Changing a minibinder against putative endonuclease 4

A glutamate stands out among the largely hydrophobic strand residues at this site on putative endonuclease 4 from Bacillaceae. All structures and binding effects here come from a model, and experiments might show something different.

Target sequence: MFIGSHVSIRDGYLHAAKTAHQLGATAFQFFPKNPRSINVKDFDYTDARECSNFCLKHNIVSIAHAPYPTKLISDNEVSKEKMIKSIINDLEIVEACGSIGVVVHFGATSQLEPLEGYRKMIDLLNDVLSIWDGDAKILIENNAGTQNDMGITSELLLMKEWVND

Starting 79-residue binder: RRIRFTVLGLDIEVEDFPGLDFDDDGTTTFWVIIPLDNGGGSPEYLILRVRATYDDDDDDDDPTIVVNIIVAFDADSRR

The binder's third strand pairs with target F2 and G4, while its fifth strand and the following loop pair with target I138, I140 and N142. Between them, its fourth strand lies against target I63, I100, L139 and the glutamate, E141. Residues belong to the binder unless marked as the target's. Each mutant is made from the baseline, the best design so far, and compared with it.

1. Q: Is any binding penalty predicted from F17L + I34F? A: None, and no bonus either. Loop residue F17 rests on target I3 and A25, whereas the smaller leucine only grazes target I3. In the third strand, F34 covers target M1 as isoleucine does. New contact between P18 and target G24 may help offset the loss. The baseline stays.

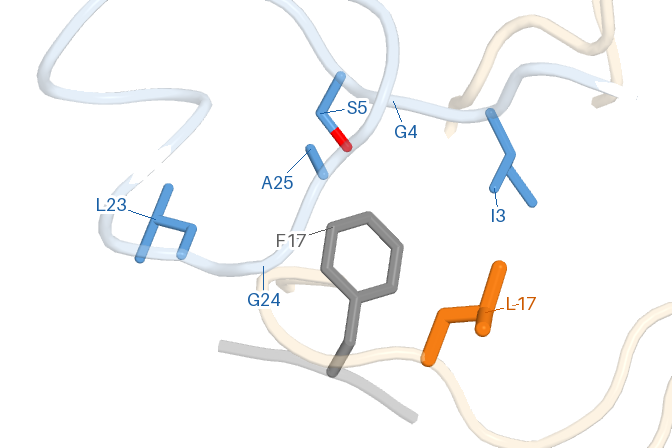
F17L near target I3, G24 and A25, with the old side chain gray, the new one orange and target residues blue. Throughout, dashed lines are the polar contacts of just the one model drawn; the text follows the consensus of the predictions, so the two can differ.

2. Q: What is the predicted effect of P18M + S77T on binding? A: Neutral. Loop position 18 only brushes target L23 with either side chain. S77, in the final loop, hydrogen-bonds to target N164, while threonine makes no lasting contact. Those bonds seem to contribute little, and neither change is kept.

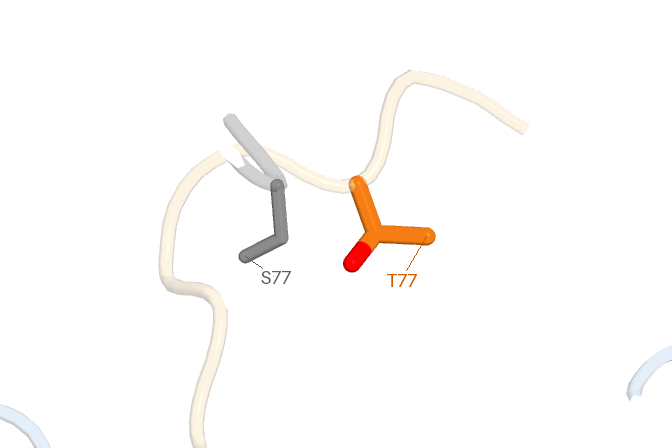
S77T, with the old binder laid onto the new pose and no target residue close enough to draw.

3. Q: Should I expect L20V + P35L + I70L to boost binding? A: No, expect about the same. Loop position 20 remains marginal to target S5, and L35 gives up proline's third-strand contact with target F2. In the fifth strand, L70 meets target V103, L139 and E141 just as isoleucine does, suggesting that either aliphatic shape fits. The baseline is retained.

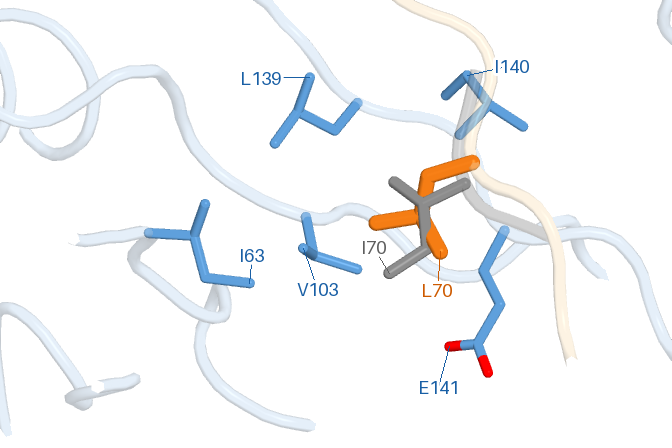
I70L beside target V103, L139 and E141.

4. Q: Is predicted binding preserved, improved or reduced following F30Q + I47P + R49Y? A: Greatly reduced, and the model cannot place the binder reliably. F30, in the third strand, has little target contact. In the fourth, I47 sits against target I63 and L139, and R49 forms a salt bridge with target E141. Proline may disrupt that strand and tyrosine cannot supply the charge, but their effects are not separated. The mutant is discarded.

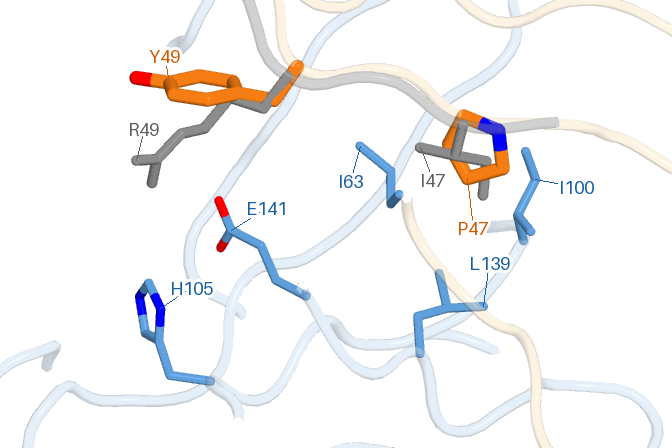
I47P + R49Y with target I63, L139 and E141.

5. Q: What is the expected binding outcome of V66Q + S77T? A: Probably unchanged binding. Position 66, in the fifth strand, has no stable target contact before or after. T77 again loses serine's hydrogen bonds to target N164, adding to the evidence that they are dispensable. The starting design remains the baseline.

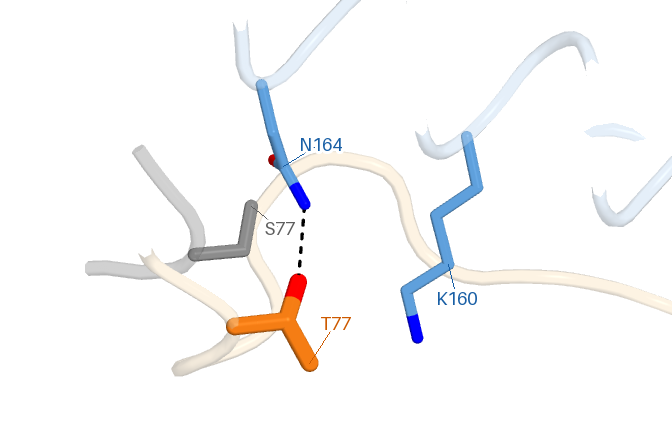
S77T near target K160 and N164, with the old binder laid onto the new pose.

6. Q: Does W31Y + V71T + D76K carry a predicted binding penalty? A: No, it brings a bonus. In the third strand, Y31 keeps tryptophan's backbone pairing with target G4 and its contacts with target S5, Q29 and I63. It leaves target H6 but hydrogen-bonds to target Q29, so a ring with a hydroxyl may suit this partly polar patch. In the fifth strand, T71 stays paired with target I140 and against target K160, losing valine's contact with target L156. Loop residue K76 reaches target D135 for a salt bridge where aspartate had no steady partner. Credit cannot be divided, and all three changes enter the baseline.

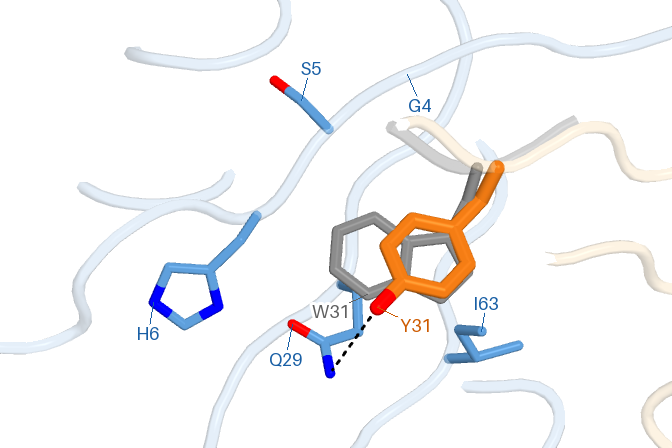
W31Y among target G4, S5, H6, Q29 and I63.

7. Q: How is I33L + A72M predicted to affect binding? A: Neutrally. Third-strand L33 keeps the backbone pairing with target F2 and the contact with target V61, but loses target I100. In the fifth strand, M72 lies on target L139 where alanine touches target K137. F73 also gains target L125 and L129, so the hydrophobic gains and losses may cancel. Neither change is adopted.

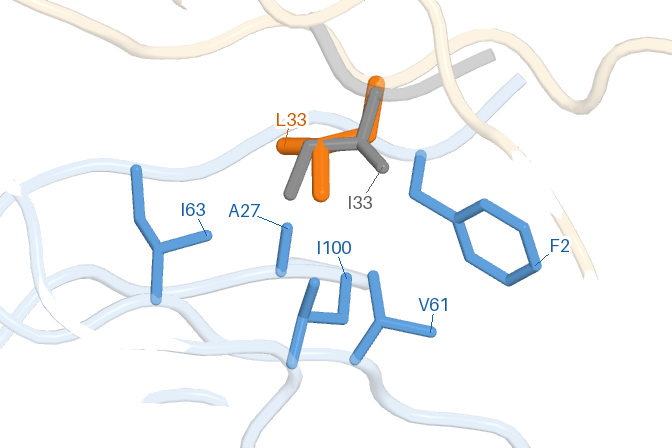
I33L near target F2, V61 and I100.

8. Q: Should I expect a boost in binding from Y31P + K76D? A: No, expect a steep decline. P31 retains a backbone hydrogen bond with target G4 but cannot reach target S5, Q29 or I63 as tyrosine does. D76 loses the salt bridge to target D135, and the binder shifts on the target. Emptying the ring's space is a plausible cause, though the charge reversal may contribute. The baseline stands.

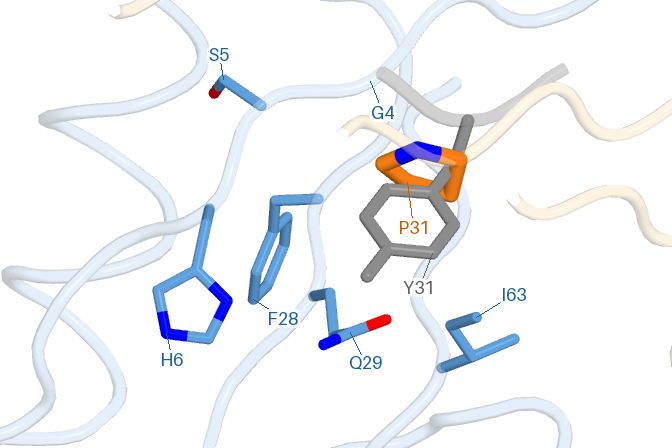
Y31P with target G4, S5, Q29 and I63.

9. Q: Does the model show binding preserved, improved or reduced after Y31W + T71V? A: Reduced. W31 regains target H6 but lacks the hydrogen bond to target Q29, and V71 touches target L156 in place of target K160. This reverses mutant 6 except for K76, so the lysine alone does not appear to explain that gain. Y31, T71 or both seem to matter, and both stay.

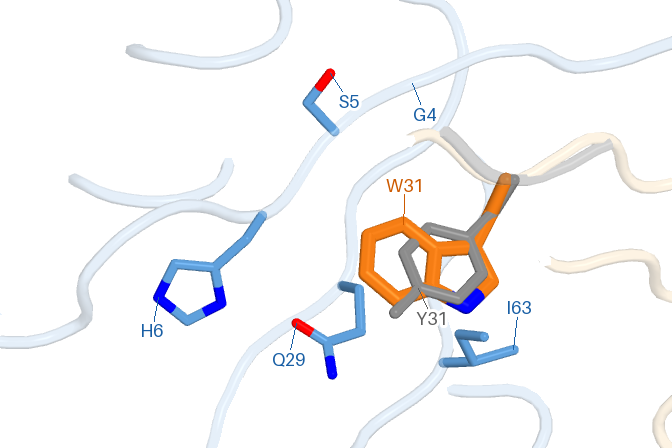
Y31W beside target S5, H6, Q29 and I63.

10. Q: What binding outcome is expected from T71W + D74Q? A: Probably diminished binding. W71 keeps the backbone pairing with target I140 but, like valine in mutant 9, trades target K160 for target L156. Extra hydrophobic surface may be unhelpful here. Loop residue Q74 still lies against target K137, without aspartate's complementary charge. Either change could be responsible, and both are dropped.

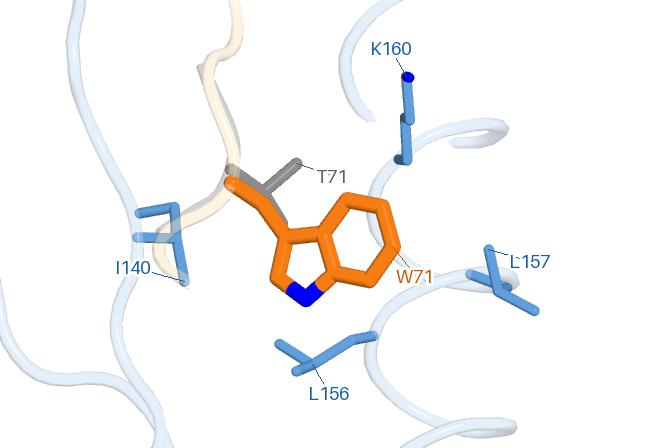
T71W near target I140, L156 and K160.

11. Q: Is any binding penalty expected from Y31P + I69P? A: Yes, a large one. P31 again forfeits tyrosine's contacts with target S5, Q29 and I63. Fifth-strand I69 only skims the target around its N142, and proline touches still less while removing a backbone hydrogen-bond donor. Both mutants with P31 fare very poorly, which implicates it without isolating it. The baseline is unchanged.

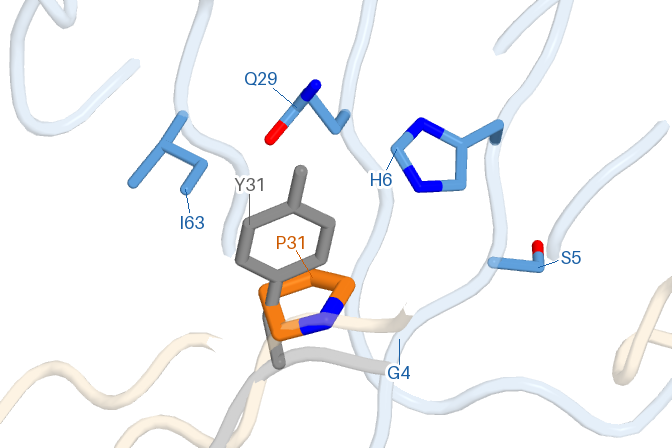
Y31P among target G4, S5, Q29 and I63.

12. Q: What is the modelled effect of D16I + Y45V on binding? A: Neutral. Loop position 16 hardly meets target I3 with either residue. In the fourth strand, the short V45 loses tyrosine's contact with target I100. That contact may be peripheral, unless I16 compensates in some unseen way. Neither change goes forward.

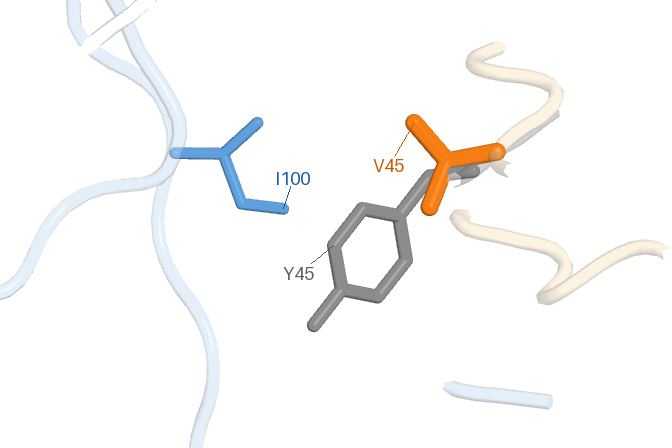
Y45V next to target I100.

13. Q: Should I expect I70Y + D74M to strengthen binding? A: No, expect a decline. Y70 keeps target V103 and E141 but exchanges target L139 for target I63, so a ring may fit less well than isoleucine or leucine. M74 still touches target K137 but is uncharged. Both mutants that remove D74 do worse, hinting that its charge helps, although each carries another change. The baseline holds.

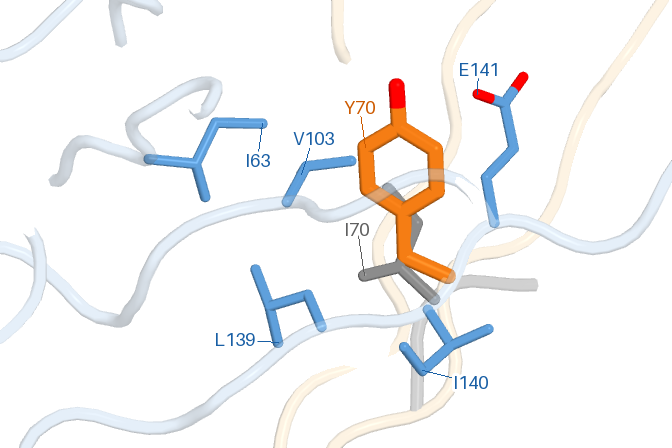
I70Y with target I63, V103, L139 and E141.

14. Q: Following P18T + P43K + I47L, is predicted binding preserved, improved or reduced? A: Reduced. T18 turns a glancing contact into a hydrogen bond with the backbone of target L23. Loop residue K43 loses proline's backbone hydrogen bond to target K137 and puts a like charge near it. L47 keeps target L139 but swaps target I63 for target I100. Repulsion or altered packing may outweigh the new bond, and none of the changes is kept.

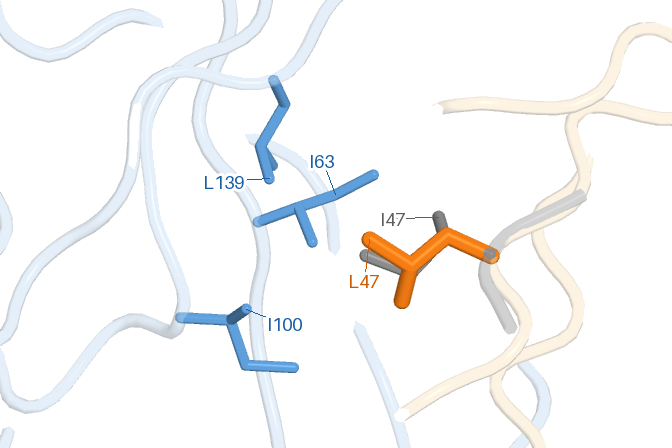
I47L beside target I63, I100 and L139.

15. Q: What is the expected binding outcome of D16L + A72T? A: Probably much improved binding. The contacts explain little of this: L16 only grazes target I3, as aspartate does, and T72 touches target K137, as alanine does. Nearby, F73 gains packing against target I138, while T71 loses target K160. Threonine favors strands and might steady this segment. The earlier D16I and A72M mutants show no gain, so simply removing the charge or adding bulk seems insufficient. Both changes join the baseline.

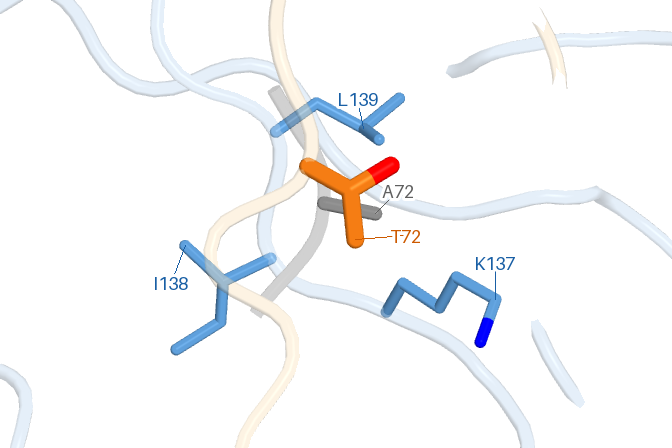
A72T near target K137, I138 and L139.

16. Q: Any predicted binding penalty from E13R + F30I? A: None, and no bonus either. Second-strand position 13 scarcely reaches target M1 with either charge. I30 rests on target I3 as phenylalanine does in the baseline, suggesting that this contact needs no aromatic ring. The baseline stays.

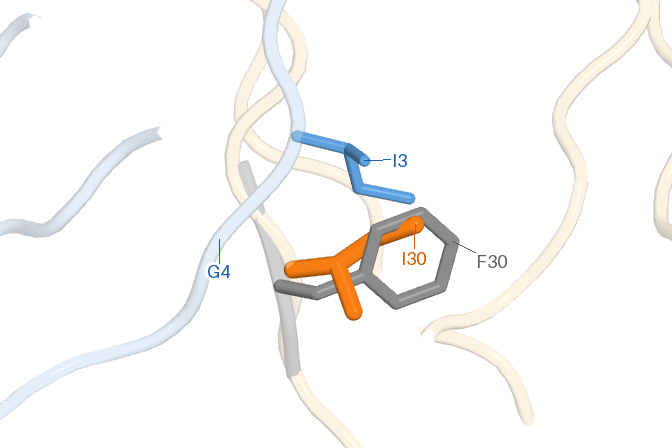
F30I beside target I3 and G4.

17. Q: What effect should A75V + R78M have on predicted binding? A: Neutral. In the final loop, V75 settles against target L129, which alanine only brushes, while M78 loses arginine's contact with target N164. F73 also loses target M159. These small exchanges seem to balance, and the changes are not adopted.

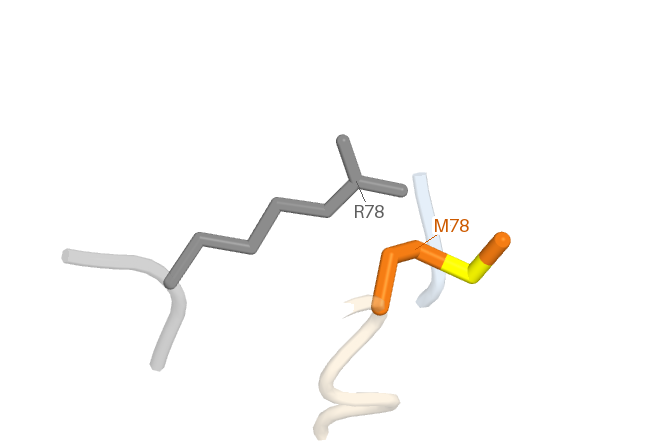
R78M, with the old binder laid onto the new pose and no target residue near enough to show.

The best design is mutant 15, which carries D16L + W31Y + V71T + A72T + D76K. It is predicted to bind far better than the start, with a confidently modelled interface.

Final binder: RRIRFTVLGLDIEVELFPGLDFDDDGTTTFYVIIPLDNGGGSPEYLILRVRATYDDDDDDDDPTIVVNIITTFDAKSRR

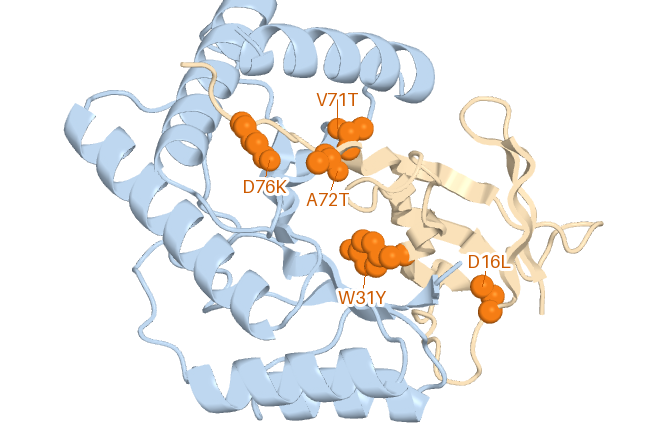
The whole final complex, with the target pale blue, the binder pale orange and side chains that differ from the start as orange spheres.

The predictions favor a binder that pairs its backbone with two stretches of the target: Y31 and I33 with target G4 and F2, and T71 and F73 with target I140 and I138. Between them, they favor aliphatic side chains at 47 and 70 against target I63, V103 and L139. F73 supplies a large hydrophobic contact with target L125, L129, M159 and V163, though no mutant tests it. F17 covers the region around target I3 but appears replaceable.

The preferred combination has tyrosine at 31, threonines at 71 and 72, and leucine at 16. K76 accompanies them, although neither its salt bridge nor the hydrogen bond from Y31 to target Q29 persists in the final model. Complementary charges look worth keeping: R49 for target E141 and D74 for target K137. Positions 13, 66, 75, 77 and 78 seem tolerant.

The predictions argue against introducing proline into the interface strands, especially at 31, and more tentatively against large aromatic residues at 70 or 71 and lysine at 43. Every mutant combines changes, so each single-position preference remains an inference.